Refining a nanobody against a bacterial protein domain

The starting design is a 124-residue nanobody (VHH) that sits against the strands of a bacterial gamma-butyrobetaine hydroxylase-like N-terminal domain-containing protein.

Target sequence: MVLVKKKAKPEKIILSEDIYILWRDGHESHISYFDLRDACPCASCVDELSGEKTLDSNTIPKDIRPLKSEYVGNYALRVYWSDKHDTGIFHYKMLRDFEKST

Starting nanobody: EVQLLESGGGEVQPGGSLRLSCAASGFTFSNYLMSWYRQAPGKQREWVSIILPRGRGLYAESVKGRFTISRDNAKNTLYLQMSSLRAEDTAVYYCARIKKNVFDVRGESAVDYWGQGTLVTVKP

Predicted complex (target, then binder):
Amino acid sequence: MVLVKKKAKPEKIILSEDIYILWRDGHESHISYFDLRDACPCASCVDELSGEKTLDSNTIPKDIRPLKSEYVGNYALRVYWSDKHDTGIFHYKMLRDFEKST
Amino acid sequence: EVQLLESGGGEVQPGGSLRLSCAASGFTFSNYLMSWYRQAPGKQREWVSIILPRGRGLYAESVKGRFTISRDNAKNTLYLQMSSLRAEDTAVYYCARIKKNVFDVRGESAVDYWGQGTLVTVKP
Repeated sequence: MVLVKKKAKPEKIILSEDIYILWRDGHESHISYFDLRDACPCASCVDELSGEKTLDSNTIPKDIRPLKSEYVGNYALRVYWSDKHDTGIFHYKMLRDFEKST
Repeated sequence: EVQLLESGGGEVQPGGSLRLSCAASGFTFSNYLMSWYRQAPGKQREWVSIILPRGRGLYAESVKGRFTISRDNAKNTLYLQMSSLRAEDTAVYYCARIKKNVFDVRGESAVDYWGQGTLVTVKP
């Protein structure tokens, strides 16, 4: 991990053809809608006790997109998906680390 | 007062090129996302392109590979380089300033100020 001088705090979040995040330390993230939906951490998509993913990726529409989004406090983004799934709360740390695992 | 003044429109042959400019004043230009829209006769205004904070452009599928968005913050100017123009590109092109506190930037509801528009006509 290269030196990270600030906690993962977004300066700007843009929803267009992907999720673009400009972080306050100048880093940029690009996350596809499908990949974010597939990684939804809510109780319907991940078993709370085991941590096992229960969402079947094959059930996600290939043209999945956000209908709207909102901030959750100062720490997360909630996304309301076009497949009517609206329980996804994505912590900024998760969003920041999303691309670094690749 | 916020002003967005487009220029560079005109008539062009199919396959031709035009460069649109949008002169911005009345606000700190570098602090805002900027976008291009267009409206063909009898149709709804549609999103064409947006320039991201680090300079990457995003484009509607219909213009991808043919149009290039750019900005010059020192000159407070937004540009749209249009190449390989087609008859279906005929429209009034609008410069648009994007609201600071919106997530979805491709809908008209994301825009707080519009330019007057500049007409681009691609001859049949």

Numbering runs sequentially along each chain and follows no antibody scheme. In the nanobody's CDR3 loop, F103 and V105 form backbone hydrogen bonds with target L15, and R106 makes a salt bridge with target E17. CDR2 lies over target Y20, L22, E28 and H30, while L33 of CDR1 rests on target I14.

All structures and changes in binding described here are computed predictions, unconfirmed by measurement. Each step makes a mutation in the incumbent, the best design so far, and is judged against it.

1. What does R106K do in CDR3? The design ranks about level with the incumbent. Like arginine, lysine lies against target S16 and forms a salt bridge with target E17, so the two positive side chains appear interchangeable beside this loop. R106 stays.

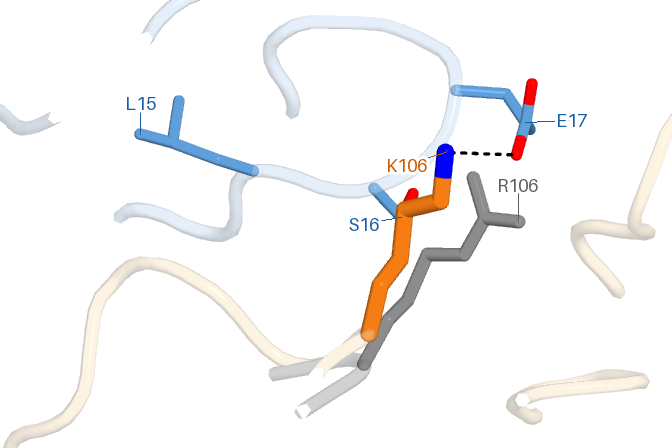
Close-up of R106K, with the old side chain in gray, the new one in orange and target L15, S16 and E17 in blue. Dashes in these pictures mark polar contacts in a single prediction; the description keeps to bonds found in a majority of the models.

2. How does K100F, also in CDR3, fare? It brings a predicted loss and is dropped. The lysine only grazes target K12, yet with phenylalanine the nanobody can no longer be placed reliably. An aromatic ring may disturb the loop, though so faint an original contact does little to explain the result.

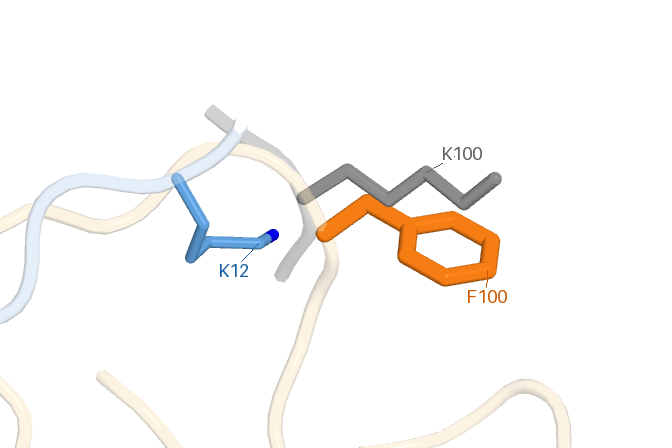
K100F, shown with target K12.

3. Does the CDR3 mutation I98V make a difference? The ranking is essentially unchanged, and I98 remains. Neither side chain keeps a lasting contact with the target, so removing a methyl group here takes nothing obvious from the interface.

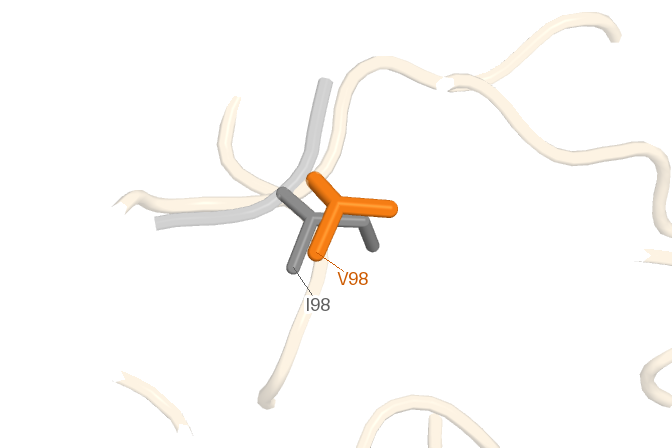
I98V, with no target residue near enough to draw.

4. What about K99R, next along the loop? This too is neutral, and the incumbent stands. Lysine brushes target K12, whereas arginine finds no regular partner. Contacts appear elsewhere, including a salt bridge from binder R56 to target E28, but they add up to no predicted advantage.

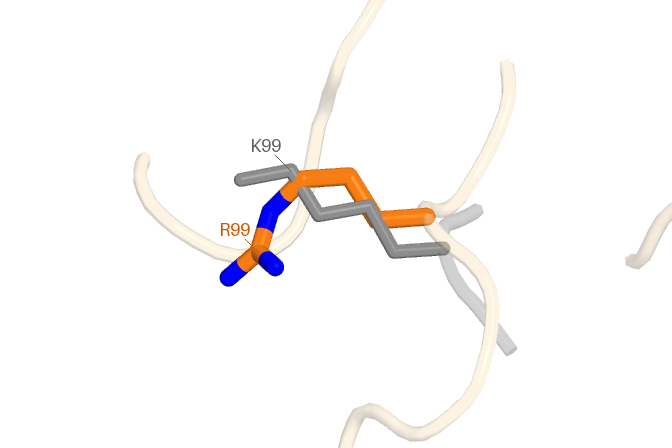
K99R, with no target residue within drawing range.

5. What follows when R106D reverses a charge? The modelled interface deteriorates, so the mutation is discarded. Arginine pairs with target E17, while the aspartate variant has no dependable placement. Repulsion between the new carboxylate and that glutamate is a plausible cause.

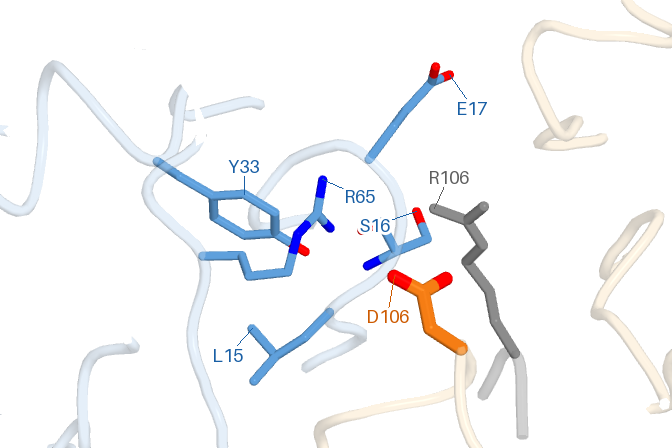
R106D among target L15, S16, E17, Y33 and R65.

6. How does CDR2 respond to R54G? The design ranks much as before, and R54 is retained. Glycine gives up the arginine's contacts with target L22 and E28 and its hydrogen bond to the backbone of target G26. Shifts nearby may compensate: binder L58 meets target Y20, and binder R56 trades a hydrogen bond to target H30 for a salt bridge with E28.

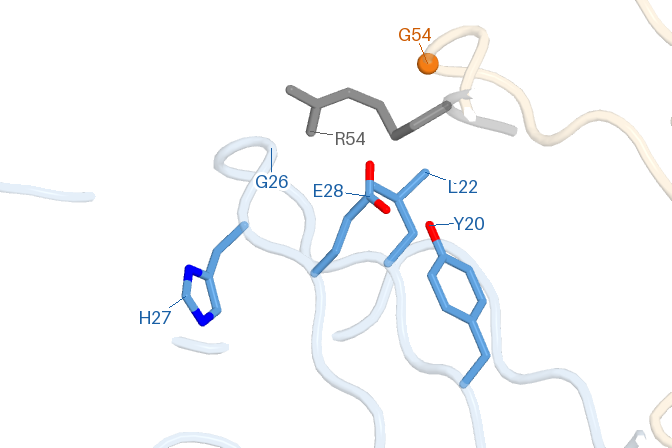
R54G beside target Y20, L22, G26, H27 and E28.

7. What comes of adding a methyl group with V105I? The variant ranks lower and is set aside. Valine rests on target I14 while its backbone bonds to target L15; with isoleucine, the arrangement of the complex becomes uncertain. The loop as it stands may accommodate the extra bulk poorly, but no specific clash can be identified.

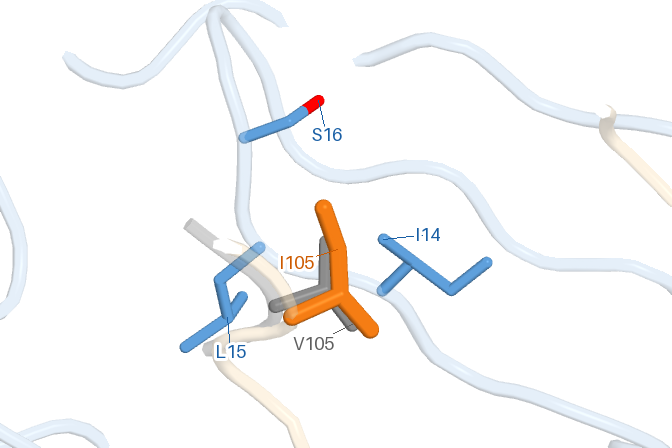
V105I next to target I14, L15 and S16.

8. Where does R106P leave the design? It leaves it with a predicted loss, and arginine stays. In place of the contacts with target S16 and E17, there is no trustworthy pose to inspect. Proline restricts the backbone and lacks an amide hydrogen, which could distort the adjoining stretch that pairs with target L15.

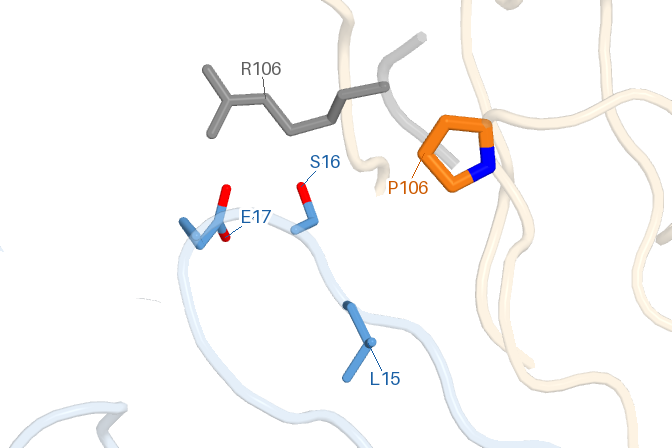
R106P, shown with target L15, S16 and E17.

9. And what of R106L? The modelled interface holds about even, leaving the incumbent in place. Leucine keeps the contact with target S16 but cannot form the salt bridge to E17, while binder P53 and R54 gain packing against target I14 and G26, respectively. Taken together, the mutations at 106 suggest that a positive charge is optional, although an acid or a proline is unwelcome.

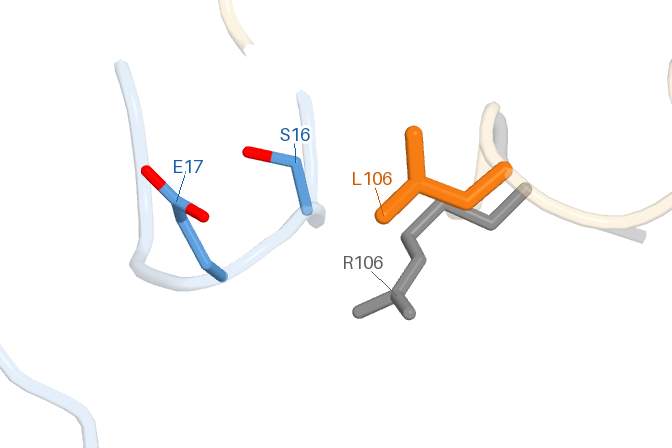
R106L alongside target S16 and E17.

10. What happens when D104V replaces an acid in CDR3? The design ranks higher and becomes the incumbent. Aspartate hardly reaches target L15, whereas valine settles against it, probably because a branched hydrocarbon suits a leucine neighbour better than a charge that prefers water. Binder P53 also picks up target I14, and binder V105 picks up target S16.

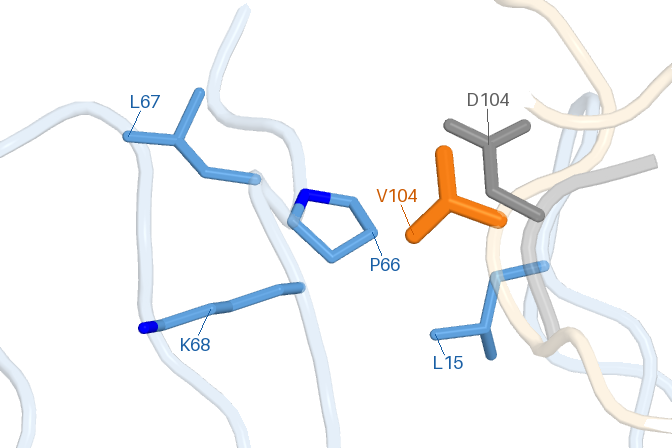
D104V with target L15, P66, L67 and K68.

11. With V104 in place, what does G107F do? It gives a large predicted gain and is carried forward. Glycine has no stable contact, but the phenylalanine ring lies on target L67, likely burying hydrophobic surface that had gone unused. The rest of the interface adjusts too: binder L33 moves from target I14 to K12, binder L58 reaches I14, and binder R56 pairs with target E28, while binder P53 leaves target I14 and Y20.

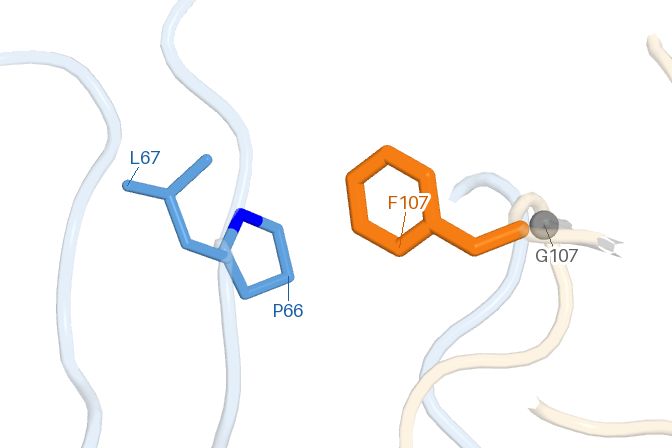
G107F beside target P66 and L67.

12. Does R56T in CDR2 change the picture? The ranking scarcely moves, so R56 stays. Arginine lies against target E28 and forms a salt bridge with it, while the shorter threonine only skims it. This ion pair seems to contribute little, as is common where water competes for both charges.

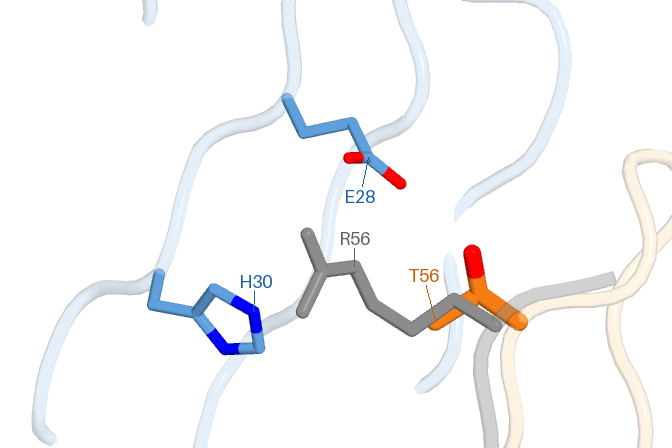
R56T near target E28 and H30.

13. How does N31D in CDR1 turn out? It ranks lower and is not kept. Neither residue holds on to the target, so direct contacts offer no explanation. The effect may be indirect: binder L52 and L58 lose target I14, and binder E61 loses a backbone hydrogen bond to target E17, even as binder L33 and W47 gain contact with I14 and E17, respectively.

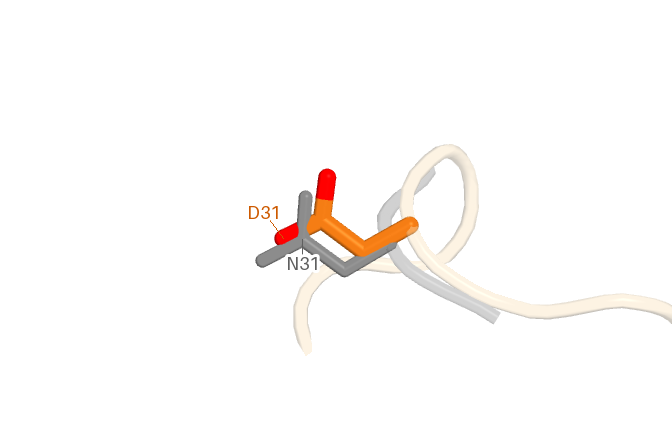
N31D, with no target residue close enough to appear.

14. What if V104D restores the aspartate, now that F107 is present? The modelled interface deteriorates, and valine keeps its place. In the incumbent it touches target L15, P66 and K68, whereas aspartate retains only L15, and binder F103 also stops packing against that leucine. The preference for valine therefore holds both with and without F107.

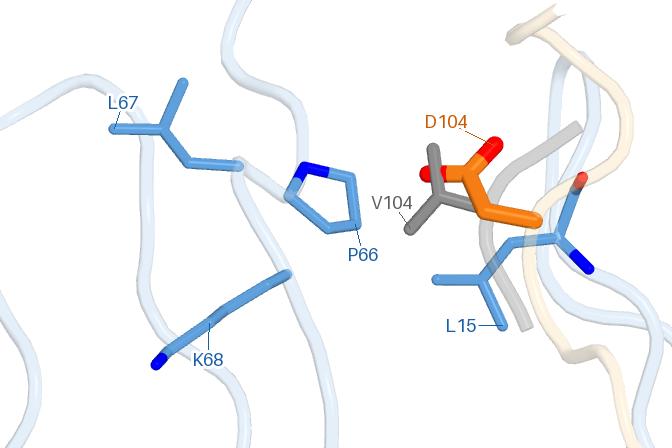
V104D among target L15, P66, L67 and K68.

15. How does V105I behave in the present incumbent? This time it ranks about the same, and V105 is retained. Isoleucine reproduces valine's contacts with target I14 and S16 and its backbone bond to target L15. The contrast with step 7 suggests that D104V/G107F makes the loop more tolerant, though the effect cannot be assigned to either mutation alone.

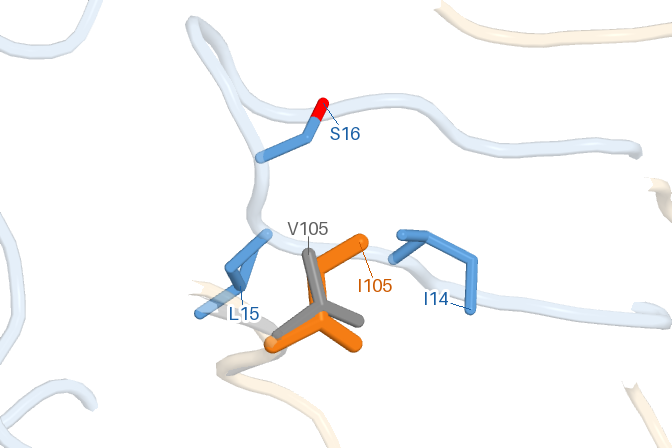
V105I, shown with target I14, L15 and S16.

16. What does the charge reversal K100E bring? The modelled interface improves, making this the new incumbent. Neither side chain has a persistent target contact, and the added contact lies elsewhere, between binder R56 and target Y20. Glutamate may be better suited to the vicinity of target K12, which the lysine grazes in the starting design. That is only an inference, but the predicted loss with K100F hints that merely removing lysine is not enough.

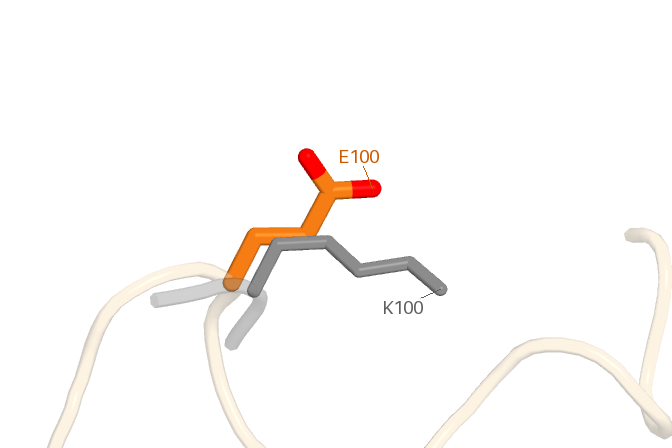
K100E, with no target residue near enough to show.

17. What is the effect of L52W in CDR2? The design ranks far lower, and leucine stays. L52 nestles among target K12, I14 and Y20, whereas the tryptophan variant cannot be positioned with confidence. Its rigid double ring is probably too large for a space that leucine already fills.

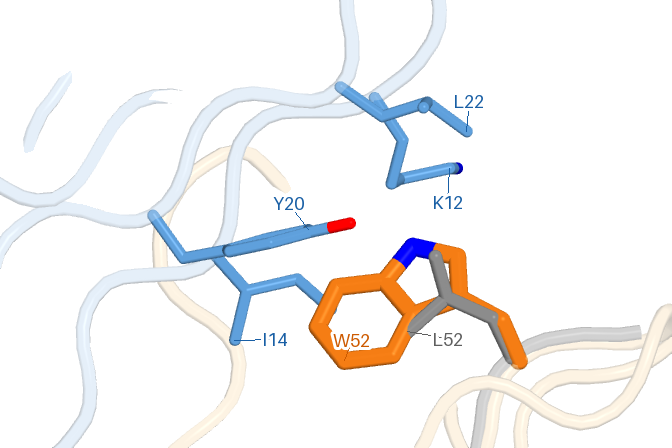
L52W laid onto the earlier design's pose, with target K12, I14, Y20 and L22.

18. How does CDR3 take to F103V? The result is a predicted loss, so F103 remains. Phenylalanine spans target I13, L15, S69, E70, Y71 and L77. Valine preserves the backbone bond to L15 but no longer reaches E70 or L77, apparently leaving the site underfilled. Binder R106 also loses its contacts with target R65 and P66.

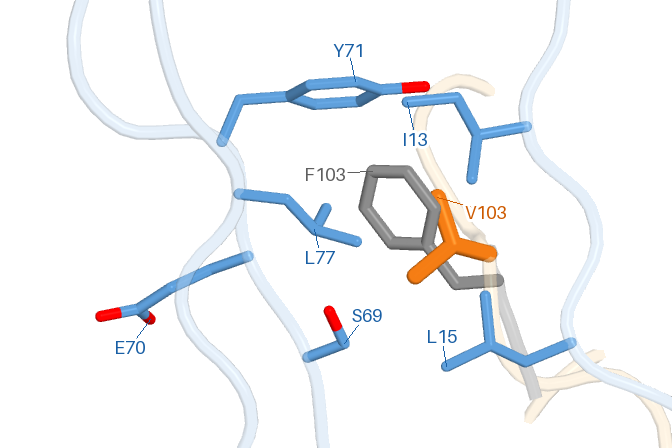
F103V amid target I13, L15, S69, E70, Y71 and L77.

19. And how does F103W compare? The modelled interface deteriorates sharply, and the incumbent stands. Tryptophan keeps the backbone bond and most of phenylalanine's neighbours, but loses target I13. Farther away, binder R54 loses its salt bridge with target E11, binder R56 leaves target Y20, and binder V104 leaves target K68. These scattered losses suggest that the larger ring fits only by shifting the nanobody.

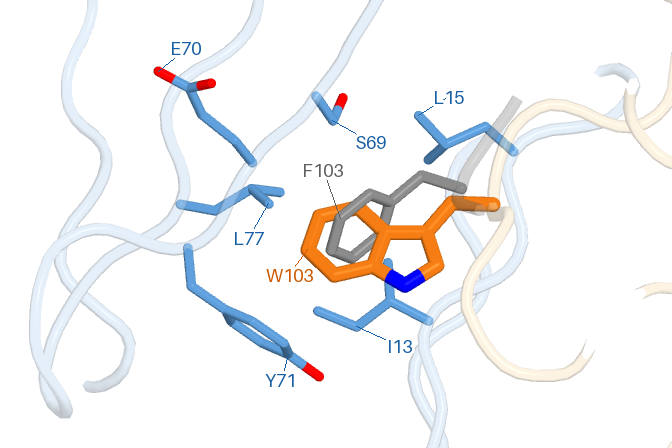
F103W amid target I13, L15, S69, E70, Y71 and L77.

The best design overall carries K100E/D104V/G107F. It ranks far higher than the start, and its interface is predicted with confidence.

Final nanobody: EVQLLESGGGEVQPGGSLRLSCAASGFTFSNYLMSWYRQAPGKQREWVSIILPRGRGLYAESVKGRFTISRDNAKNTLYLQMSSLRAEDTAVYYCARIKENVFVVRFESAVDYWGQGTLVTVKP

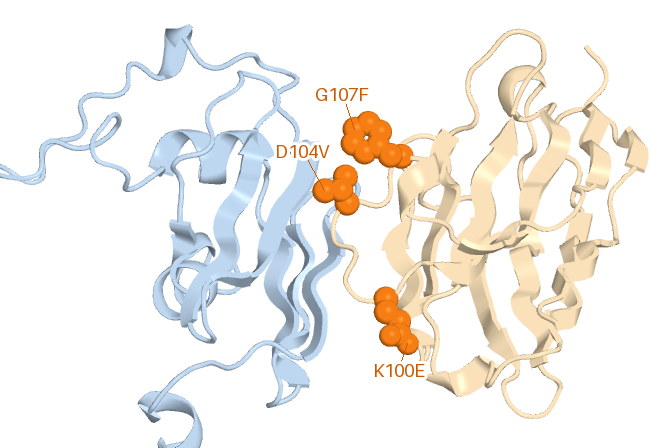
The whole final complex, with the target in pale blue, the binder in pale orange and the side chains that differ from the start as orange spheres.

Against this target, the predictions favor a CDR3 that pairs its backbone with target L15, through binder positions 103 and 105, and surrounds that pairing with well-sized hydrophobic side chains. Position 103 prefers phenylalanine to both the smaller valine and the larger tryptophan. Valine at 104 covers target L15, P66 and K68, valine at 105 rests on target I14 and S16, and phenylalanine at 107, the source of the largest predicted gain, reaches target L67. In CDR2, leucine at 52 suits the patch formed by target K12, I14 and Y20. Away from direct contact, glutamate is favored over lysine at binder position 100.

The binder's arginines at 54, 56 and 106 appear less important, since each can individually give up its polar contacts with little predicted change. The substitutions to avoid are tryptophan at 52 or 103 above all, followed by valine at 103, aspartate at 31, 104 or 106, proline at 106 and phenylalanine at 100. Isoleucine at 105 is tolerated in the loop carrying V104 and F107, but even there it offers no predicted gain.